# A helical minibinder against a DUF1905 domain

A tryptophan on a loop is the landmark of this site on the DUF1905 domain-containing protein from Actinomycetes. Nearby, strands present further aromatic rings, flanked by lysine and arginine. The partner is a minibinder of 75 residues. All structures and outcomes here are computed predictions, and none has been measured.

Target sequence: MEIEFSGELVEWRGPSPYHFVPLPPDEADLVDEVKADVVYWGVVPVRAWIGDTEFTTSMFPREDTWFLPVKDAVRRAEQLELGEVVPVRLQVGRD

Starting binder: GLSPAARKVMEELAKKTEELVEKIKAGEITYEEAVRELEEEMKKLHKKYPPGEIKPEAVVILLQDYDDVLEKAAQ

The predicted pose of the binder on its target:
Amino acid sequence: MEIEFSGELVEWRGPSPYHFVPLPPDEADLVDEVKADVVYWGVVPVRAWIGDTEFTTSMFPREDTWFLPVKDAVRRAEQLELGEVVPVRLQVGRD
Amino acid sequence: GLSPAARKVMEELAKKTEELVEKIKAGEITYEEAVRELEEEMKKLHKKYPPGEIKPEAVVILLQDYDDVLEKAAQ
């Protein structure tokens, strides 16, 4: 299942900054409908595209949604900044 | 505290990441290949330790930390 959305790049957890994009509520509901096939240790593995960069990661539940990690490599490649609204294409499952 | 299973998972992930760093530095694999090997290791560890002793946020943080280590090794 693939979805497209936009979300704000946020920072979570010091002293090492971690960057995430929270899913909007409707898209989080879609993930919840299909996650059982792929969930492990409470995280949802995904393939994601931001701009020209494709990457794999796993989302974790927080604040009644899923938080998509944005790796440092991706953030640098796409020159993303905190608070920026980031368009994302996301596939549930890595395959 | 951290369960014996969770501690073992952490130890095995750290060991695997060190191996992948060495392979990257030797030019044997790329960063992308190393990330895939780490993800496959996670799948294997999940099969060995399926109980929810490891919290989802810890999984994500560990994967990000190890991803940063792998990327830096590839630079």
């Amino acid at each position: 299942m693939e979805i497209e959305f936009s979300g704000e790049l946020v920072e979570w957890r010091g002293p090492s900054p971690y960057h995430f994009v929270p899913l909007p509520p409707d898209e989080a509901d879609l993930v919840d409908e299909v996650k059982a096939d792929v969930v492990y240790w409470g995280v949802v593995p995904v393939r994601a595209w931001i701009g020209d960069t494709e990457f794999t990661t796993s989302m974790f539940p927080r604040e009644d949604t899923w938080f998509l990690p944005v790796k440092d490599a991706v953030r640098r490649a796409e020159q993303l900044e905190l608070g920026e609204v980031v368009p994302v294409r996301l596939q549930v499952g890595r395959d | 505290g951290l369960s014996p299973a969770a501690r073992k998972v952490m130890e095995e992930l750290a060991k695997k990441t060190e191996e992948l760093v060495e392979k990257i530095k030797a030019g044997e694999i790329t960063y992308e290949e190393a990330v895939r090997e780490l993800e496959e290791e996670m799948k294997k560890l999940h099969k060995k330790y399926p109980p929810g002793e490891i919290k989802p946020e810890a999984v994500v943080i560990l994967l990000q930390d190890y991803d940063d280590v792998l990327e830096k090794a590839a630079q």

At the start, the binder surrounds the target's Trp41 with Val9, Met42, His46, Ile54 and Val59. Its third helix crosses target Phe60, Phe20 and Tyr18 and continues toward Lys71 and Arg76. Each round makes substitutions in the current lead, the best binder so far, and is judged against it.

## Round 1: Gln64→Leu

Gln64→Leu is predicted to be strongly beneficial and gives the new lead. In helix 3, leucine keeps glutamine's contacts with target Tyr18 and Pro69 and also reaches Lys71. A hydrocarbon probably suits these rings better than an amide, which is costly to remove from water.

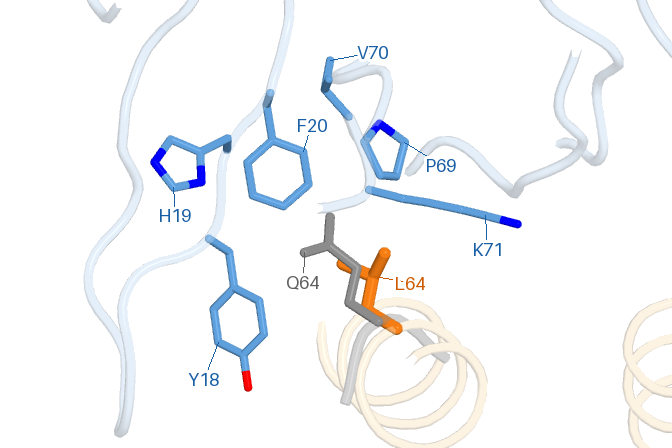
Gln64→Leu, with the old side chain gray, the new one orange, and target residues including Tyr18, Pro69 and Lys71 blue. Each close-up shows one of several predicted models, with close polar atoms joined by dashes; the text follows the consensus of the predictions, so the two can differ.

## Round 2: Ile54→Ser, Val60→Tyr, Ile61→Asp

With Ile54→Ser, Val60→Tyr and Ile61→Asp, the design ranks far worse and cannot be placed reliably. In the current lead, all three positions meet target rings: Ile54 touches Trp41, Val60 touches Phe20 and Phe60, and Ile61 touches Trp12 and Tyr18. Added polarity, bulk or charge could each be responsible.

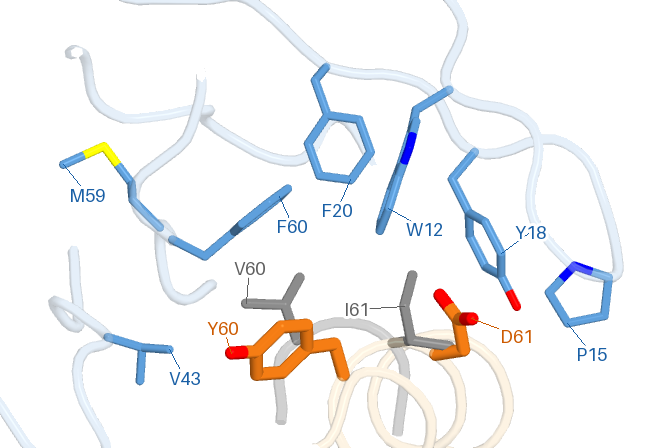
Val60→Tyr and Ile61→Asp laid onto the earlier pose, near target Trp12, Tyr18, Phe20 and Phe60.

## Round 3: Asp65→Leu

Asp65→Leu is predicted to be neutral and is not kept. This helix 3 position loses its hydrogen bond and packing with target Tyr18, which suggests that they contribute little on balance.

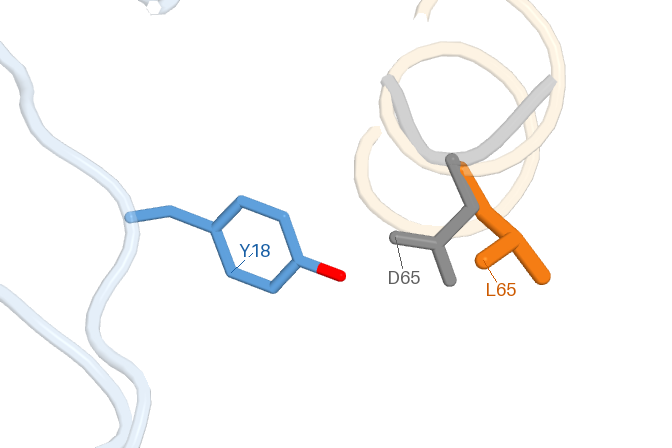
Asp65→Leu beside target Tyr18.

## Round 4: Glu39→Leu, Glu57→Tyr, Ile61→Val

Together, Glu39→Leu, Glu57→Tyr and Ile61→Val are expected to hurt. In helix 2, Leu39 still touches target Thr56 and Arg94 but gives up a hydrogen bond and a salt bridge. Binder Tyr57 keeps the old partners, while Val61 loses target Trp12. The missing polar bonds are a plausible, unisolated cause.

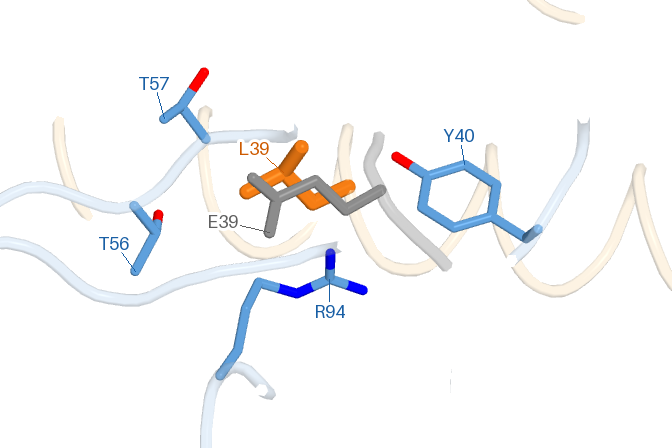
Glu39→Leu beside target Thr56 and Arg94.

## Round 5: Leu63→Glu

Leu63→Glu ranks better and is carried forward. From helix 3, leucine only grazes target Tyr40 and Ser58, whereas glutamate hydrogen-bonds to both and forms a salt bridge with Arg94. Two hydroxyls and a positive charge appear to make a good setting for a carboxylate.

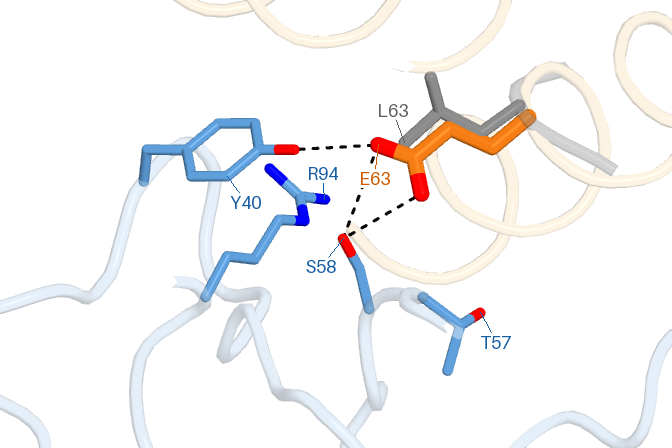
Leu63→Glu among target Tyr40, Ser58 and Arg94.

## Round 6: Tyr31→Trp, Val35→Glu, Val60→Lys

By the model, Tyr31→Trp, Val35→Glu and Val60→Lys make the design far less likely to bind, and no dependable complex emerges. The first two positions, in helix 2, scarcely reach the target in the current lead. Suspicion therefore falls on Lys60, which would put a charge against target Phe20 and Phe60.

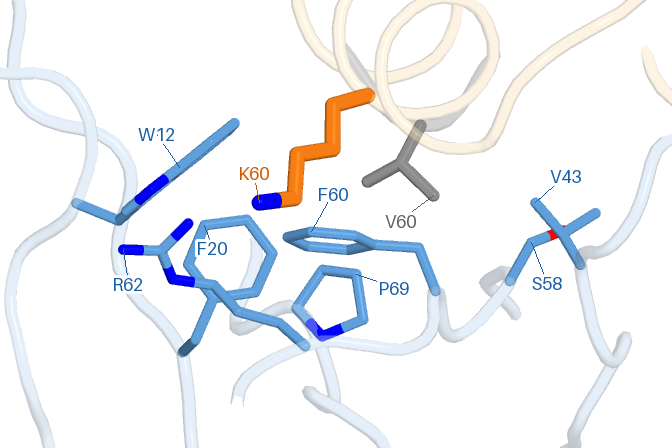
Val60→Lys superimposed on the earlier pose, near target Phe20, Ser58 and Phe60.

## Round 7: Met10→Lys

Met10→Lys ranks about the same, so the current lead stands. Neither side chain makes lasting contact with the target from this position in helix 1.

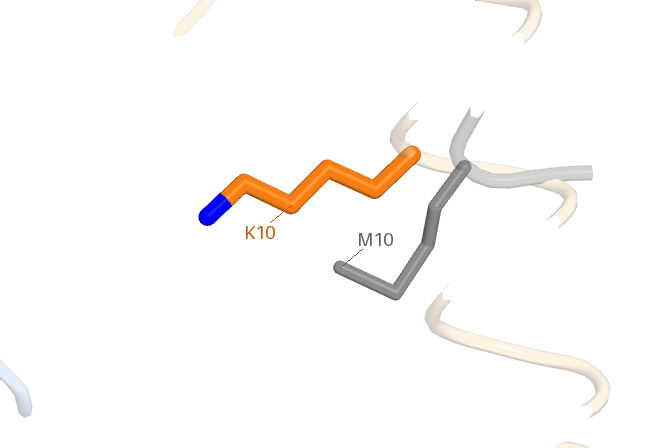
Met10→Lys, with no target residue close enough to draw.

## Round 8: His46→Phe, Glu63→Gln, Leu64→Trp

The combination of His46→Phe, Glu63→Gln and Leu64→Trp is predicted to be deleterious. Phe46 loses target Tyr40, and Gln63 trades the salt bridge to target Arg94 for a hydrogen bond. Binder Trp64 touches more of the target than leucine does, so wider contact does not guarantee a better design.

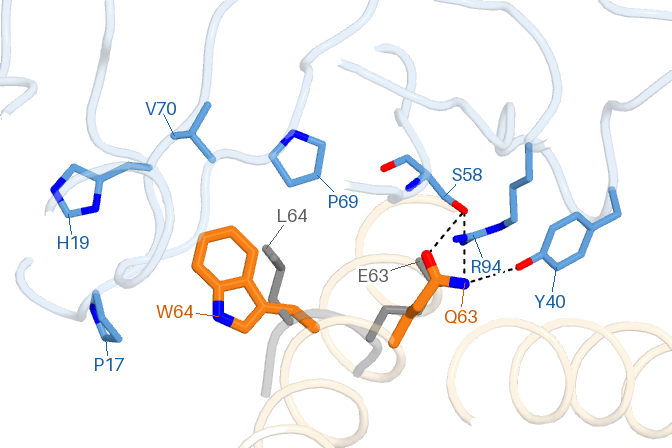
Leu64→Trp and Glu63→Gln with target His19, Tyr40, Ser58, Pro69 and Arg94.

## Round 9: Ala14→Glu, Ala58→Ile, Glu71→Asp

As a set, Ala14→Glu, Ala58→Ile and Glu71→Asp are expected to help, and all enter the current lead. Positions 14 in helix 1 and 58 in helix 3 have no persistent target partner. Binder Asp71, like glutamate, touches target Ala73 and pairs with Arg76. These contacts do not explain the gain.

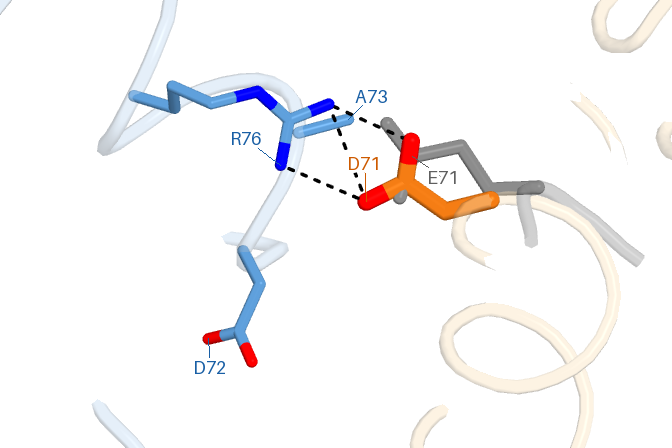
Glu71→Asp near target Asp72, Ala73 and Arg76.

## Round 10: Val59→Phe

Val59→Phe ranks worse. The ring keeps valine's contacts with target Trp41 and Val43 and adds Tyr40. However, binder Glu63 loses its hydrogen bond to that tyrosine and binder Met42 loses Trp41, suggesting that the larger side chain crowds its neighbors.

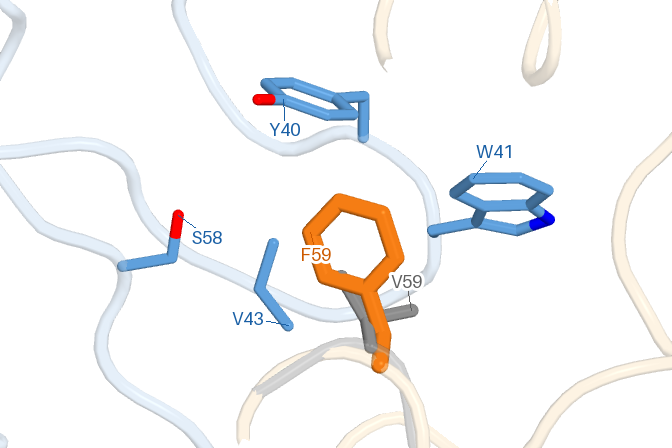
Val59→Phe beside target Tyr40, Trp41 and Val43.

## Round 11: Asp71→Lys

The charge reversal Asp71→Lys is predicted to be deleterious. Contact with target Ala73 survives, but the salt bridge to Arg76 disappears. This end of helix 3 seems to prefer an acid opposite the arginine.

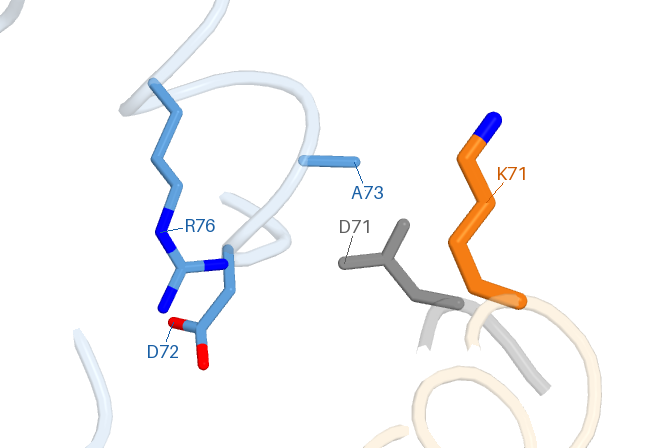
Asp71→Lys near target Ala73 and Arg76.

## Round 12: Glu39→Ile, Glu63→Ala, Asp65→Leu

Glu39→Ile, Glu63→Ala and Asp65→Leu are expected to hurt badly, leaving the binder's placement uncertain. Because Asp65→Leu alone is neutral in round 3, the likelier cause is removal of both glutamates that pair with target Arg94, along with their hydrogen bonds.

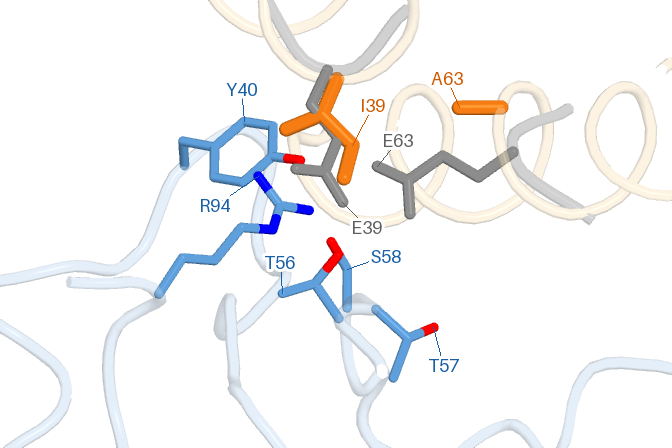
Glu63→Ala and Glu39→Ile laid onto the earlier pose, near target Tyr40, Thr56, Ser58 and Arg94.

## Round 13: Ile61→Val

Alone, Ile61→Val is predicted to be neutral, and isoleucine stays. Valine loses target Arg13 but still reaches Trp12 and Tyr18. This hints that the setback in round 4 owes more to the other substitutions.

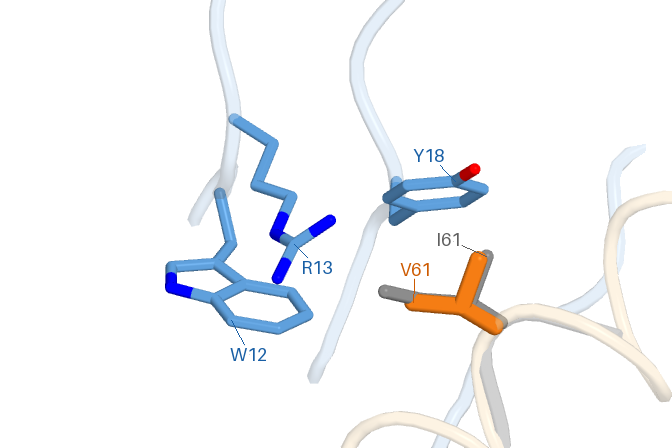
Ile61→Val with target Trp12, Arg13 and Tyr18.

## Round 14: Leu64→Val

Leu64→Val leaves the ranking essentially unchanged and is not adopted. Valine retains target Tyr18 but loses Phe20, Pro69 and Lys71. The gain in round 1 may thus reflect nonpolar character more than reach.

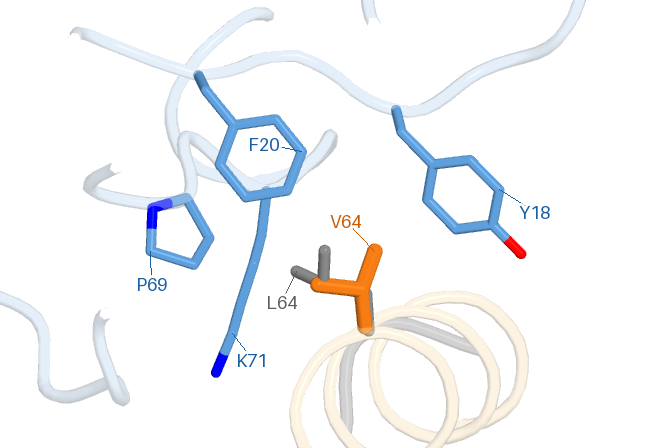
Leu64→Val with target Tyr18, Phe20, Pro69 and Lys71.

## Round 15: Val59→Ile

Val59→Ile is expected neither to help nor to hurt, so valine remains. Both rest against target Trp41 and Val43, where there is apparently room for one more carbon.

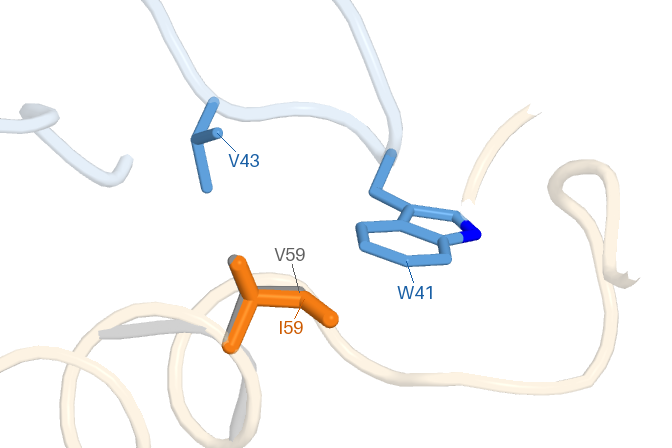
Val59→Ile beside target Trp41 and Val43.

## Round 16: His46→Val

With His46→Val, the design is about as likely to bind, by the model, and the current lead holds. Either side chain meets target Tyr40 and Trp41 from helix 2, so the imidazole ring seems dispensable.

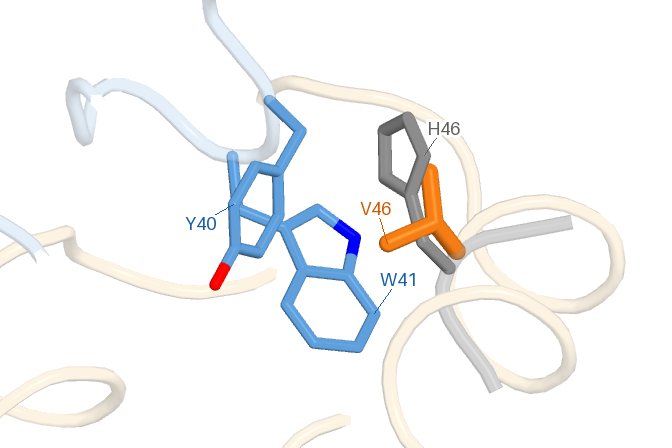
His46→Val beside target Tyr40 and Trp41.

## Round 17: Met42→Ile, Val59→Met, Asp65→Ile

The variant carrying Met42→Ile, Val59→Met and Asp65→Ile ranks far worse. Ile42 only brushes target Trp41, Met59 loses target Val43, and Ile65 gives up the hydrogen bond to target Tyr18. Binder Val9 and Leu45 also part from Trp41. A loosened enclosure around the tryptophan is a likely explanation, though no single substitution can be blamed.

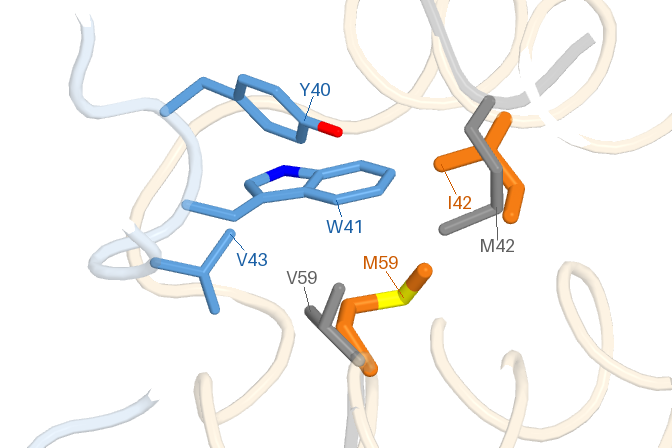
Val59→Met and Met42→Ile around target Tyr40, Trp41 and Val43.

## Round 18: Glu57→Ala

Glu57→Ala is predicted to be neutral and is not retained. Early in helix 3, alanine keeps target Phe60 and loses Trp12, a contact that appears to matter little.

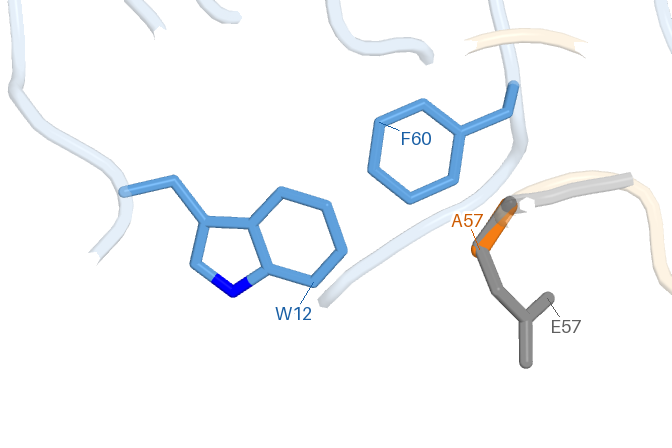
Glu57→Ala with target Trp12 and Phe60.

## Round 19: Pro56→Arg, Asp65→Glu, Asp67→Thr

Pro56→Arg, Asp65→Glu and Asp67→Thr, all in helix 3, are predicted to be strongly deleterious together. Arg56 still touches target Gly42 and Pro61, and Glu65 adds a hydrogen bond to target Ser16, but Thr67 loses the salt bridge to target Lys71. Other binder residues lose contacts with target Trp12, Tyr18 and Trp41. The missing charge pair or the loss of proline's rigidity may shift the helix.

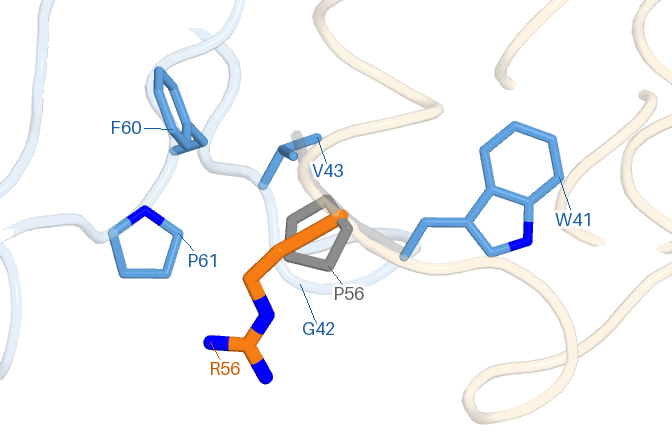
Pro56→Arg near target Trp41, Gly42 and Pro61.

## What the target asks of a binder

The best design is that of round 9, which ranks far better than the start. It carries Ala14→Glu, Ala58→Ile, Leu63→Glu, Gln64→Leu and Glu71→Asp, and its interface is predicted with confidence.

Final binder: GLSPAARKVMEELEKKTEELVEKIKAGEITYEEAVRELEEEMKKLHKKYPPGEIKPEIVVILELDYDDVLDKAAQ

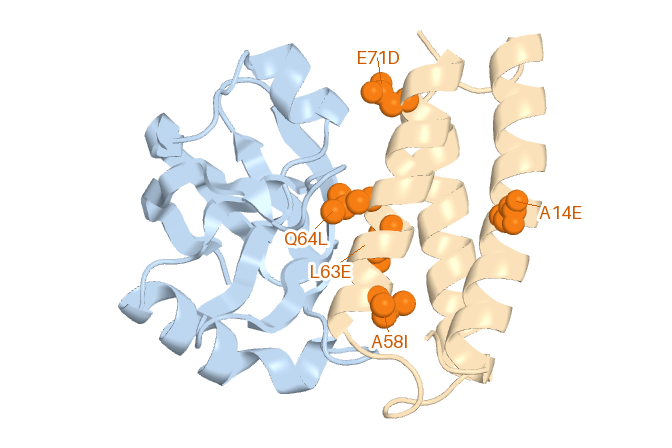
The final complex, with the target pale blue, the binder pale orange and side chains that differ from the start as orange spheres.

The predictions favor a close, largely nonpolar enclosure for target Trp41, built from binder Val9, Met42, Leu45, His46, Ile54 and Val59. Position 59 suits valine or isoleucine. Along helix 3, modest aliphatic side chains at 60, 61 and 64 cover the target's aromatic strands, with valine sufficient at either 61 or 64.

Around this core, the predictions favor acids: binder Glu39 and Glu63 facing target Arg94, Asp67 facing target Lys71, and an acid at 71 facing target Arg76. Single substitutions support this at 63 and 71, while the evidence for 39 and 67 comes from combinations. Binder positions 10, 46, 57 and 65 each tolerate the substitution tried alone.

The changes to avoid are phenylalanine at binder position 59, glutamine at 64 and a positive charge at 71. Combined substitutions also warn against bulk or charge at 60 and against stripping away the carboxylates around target Arg94.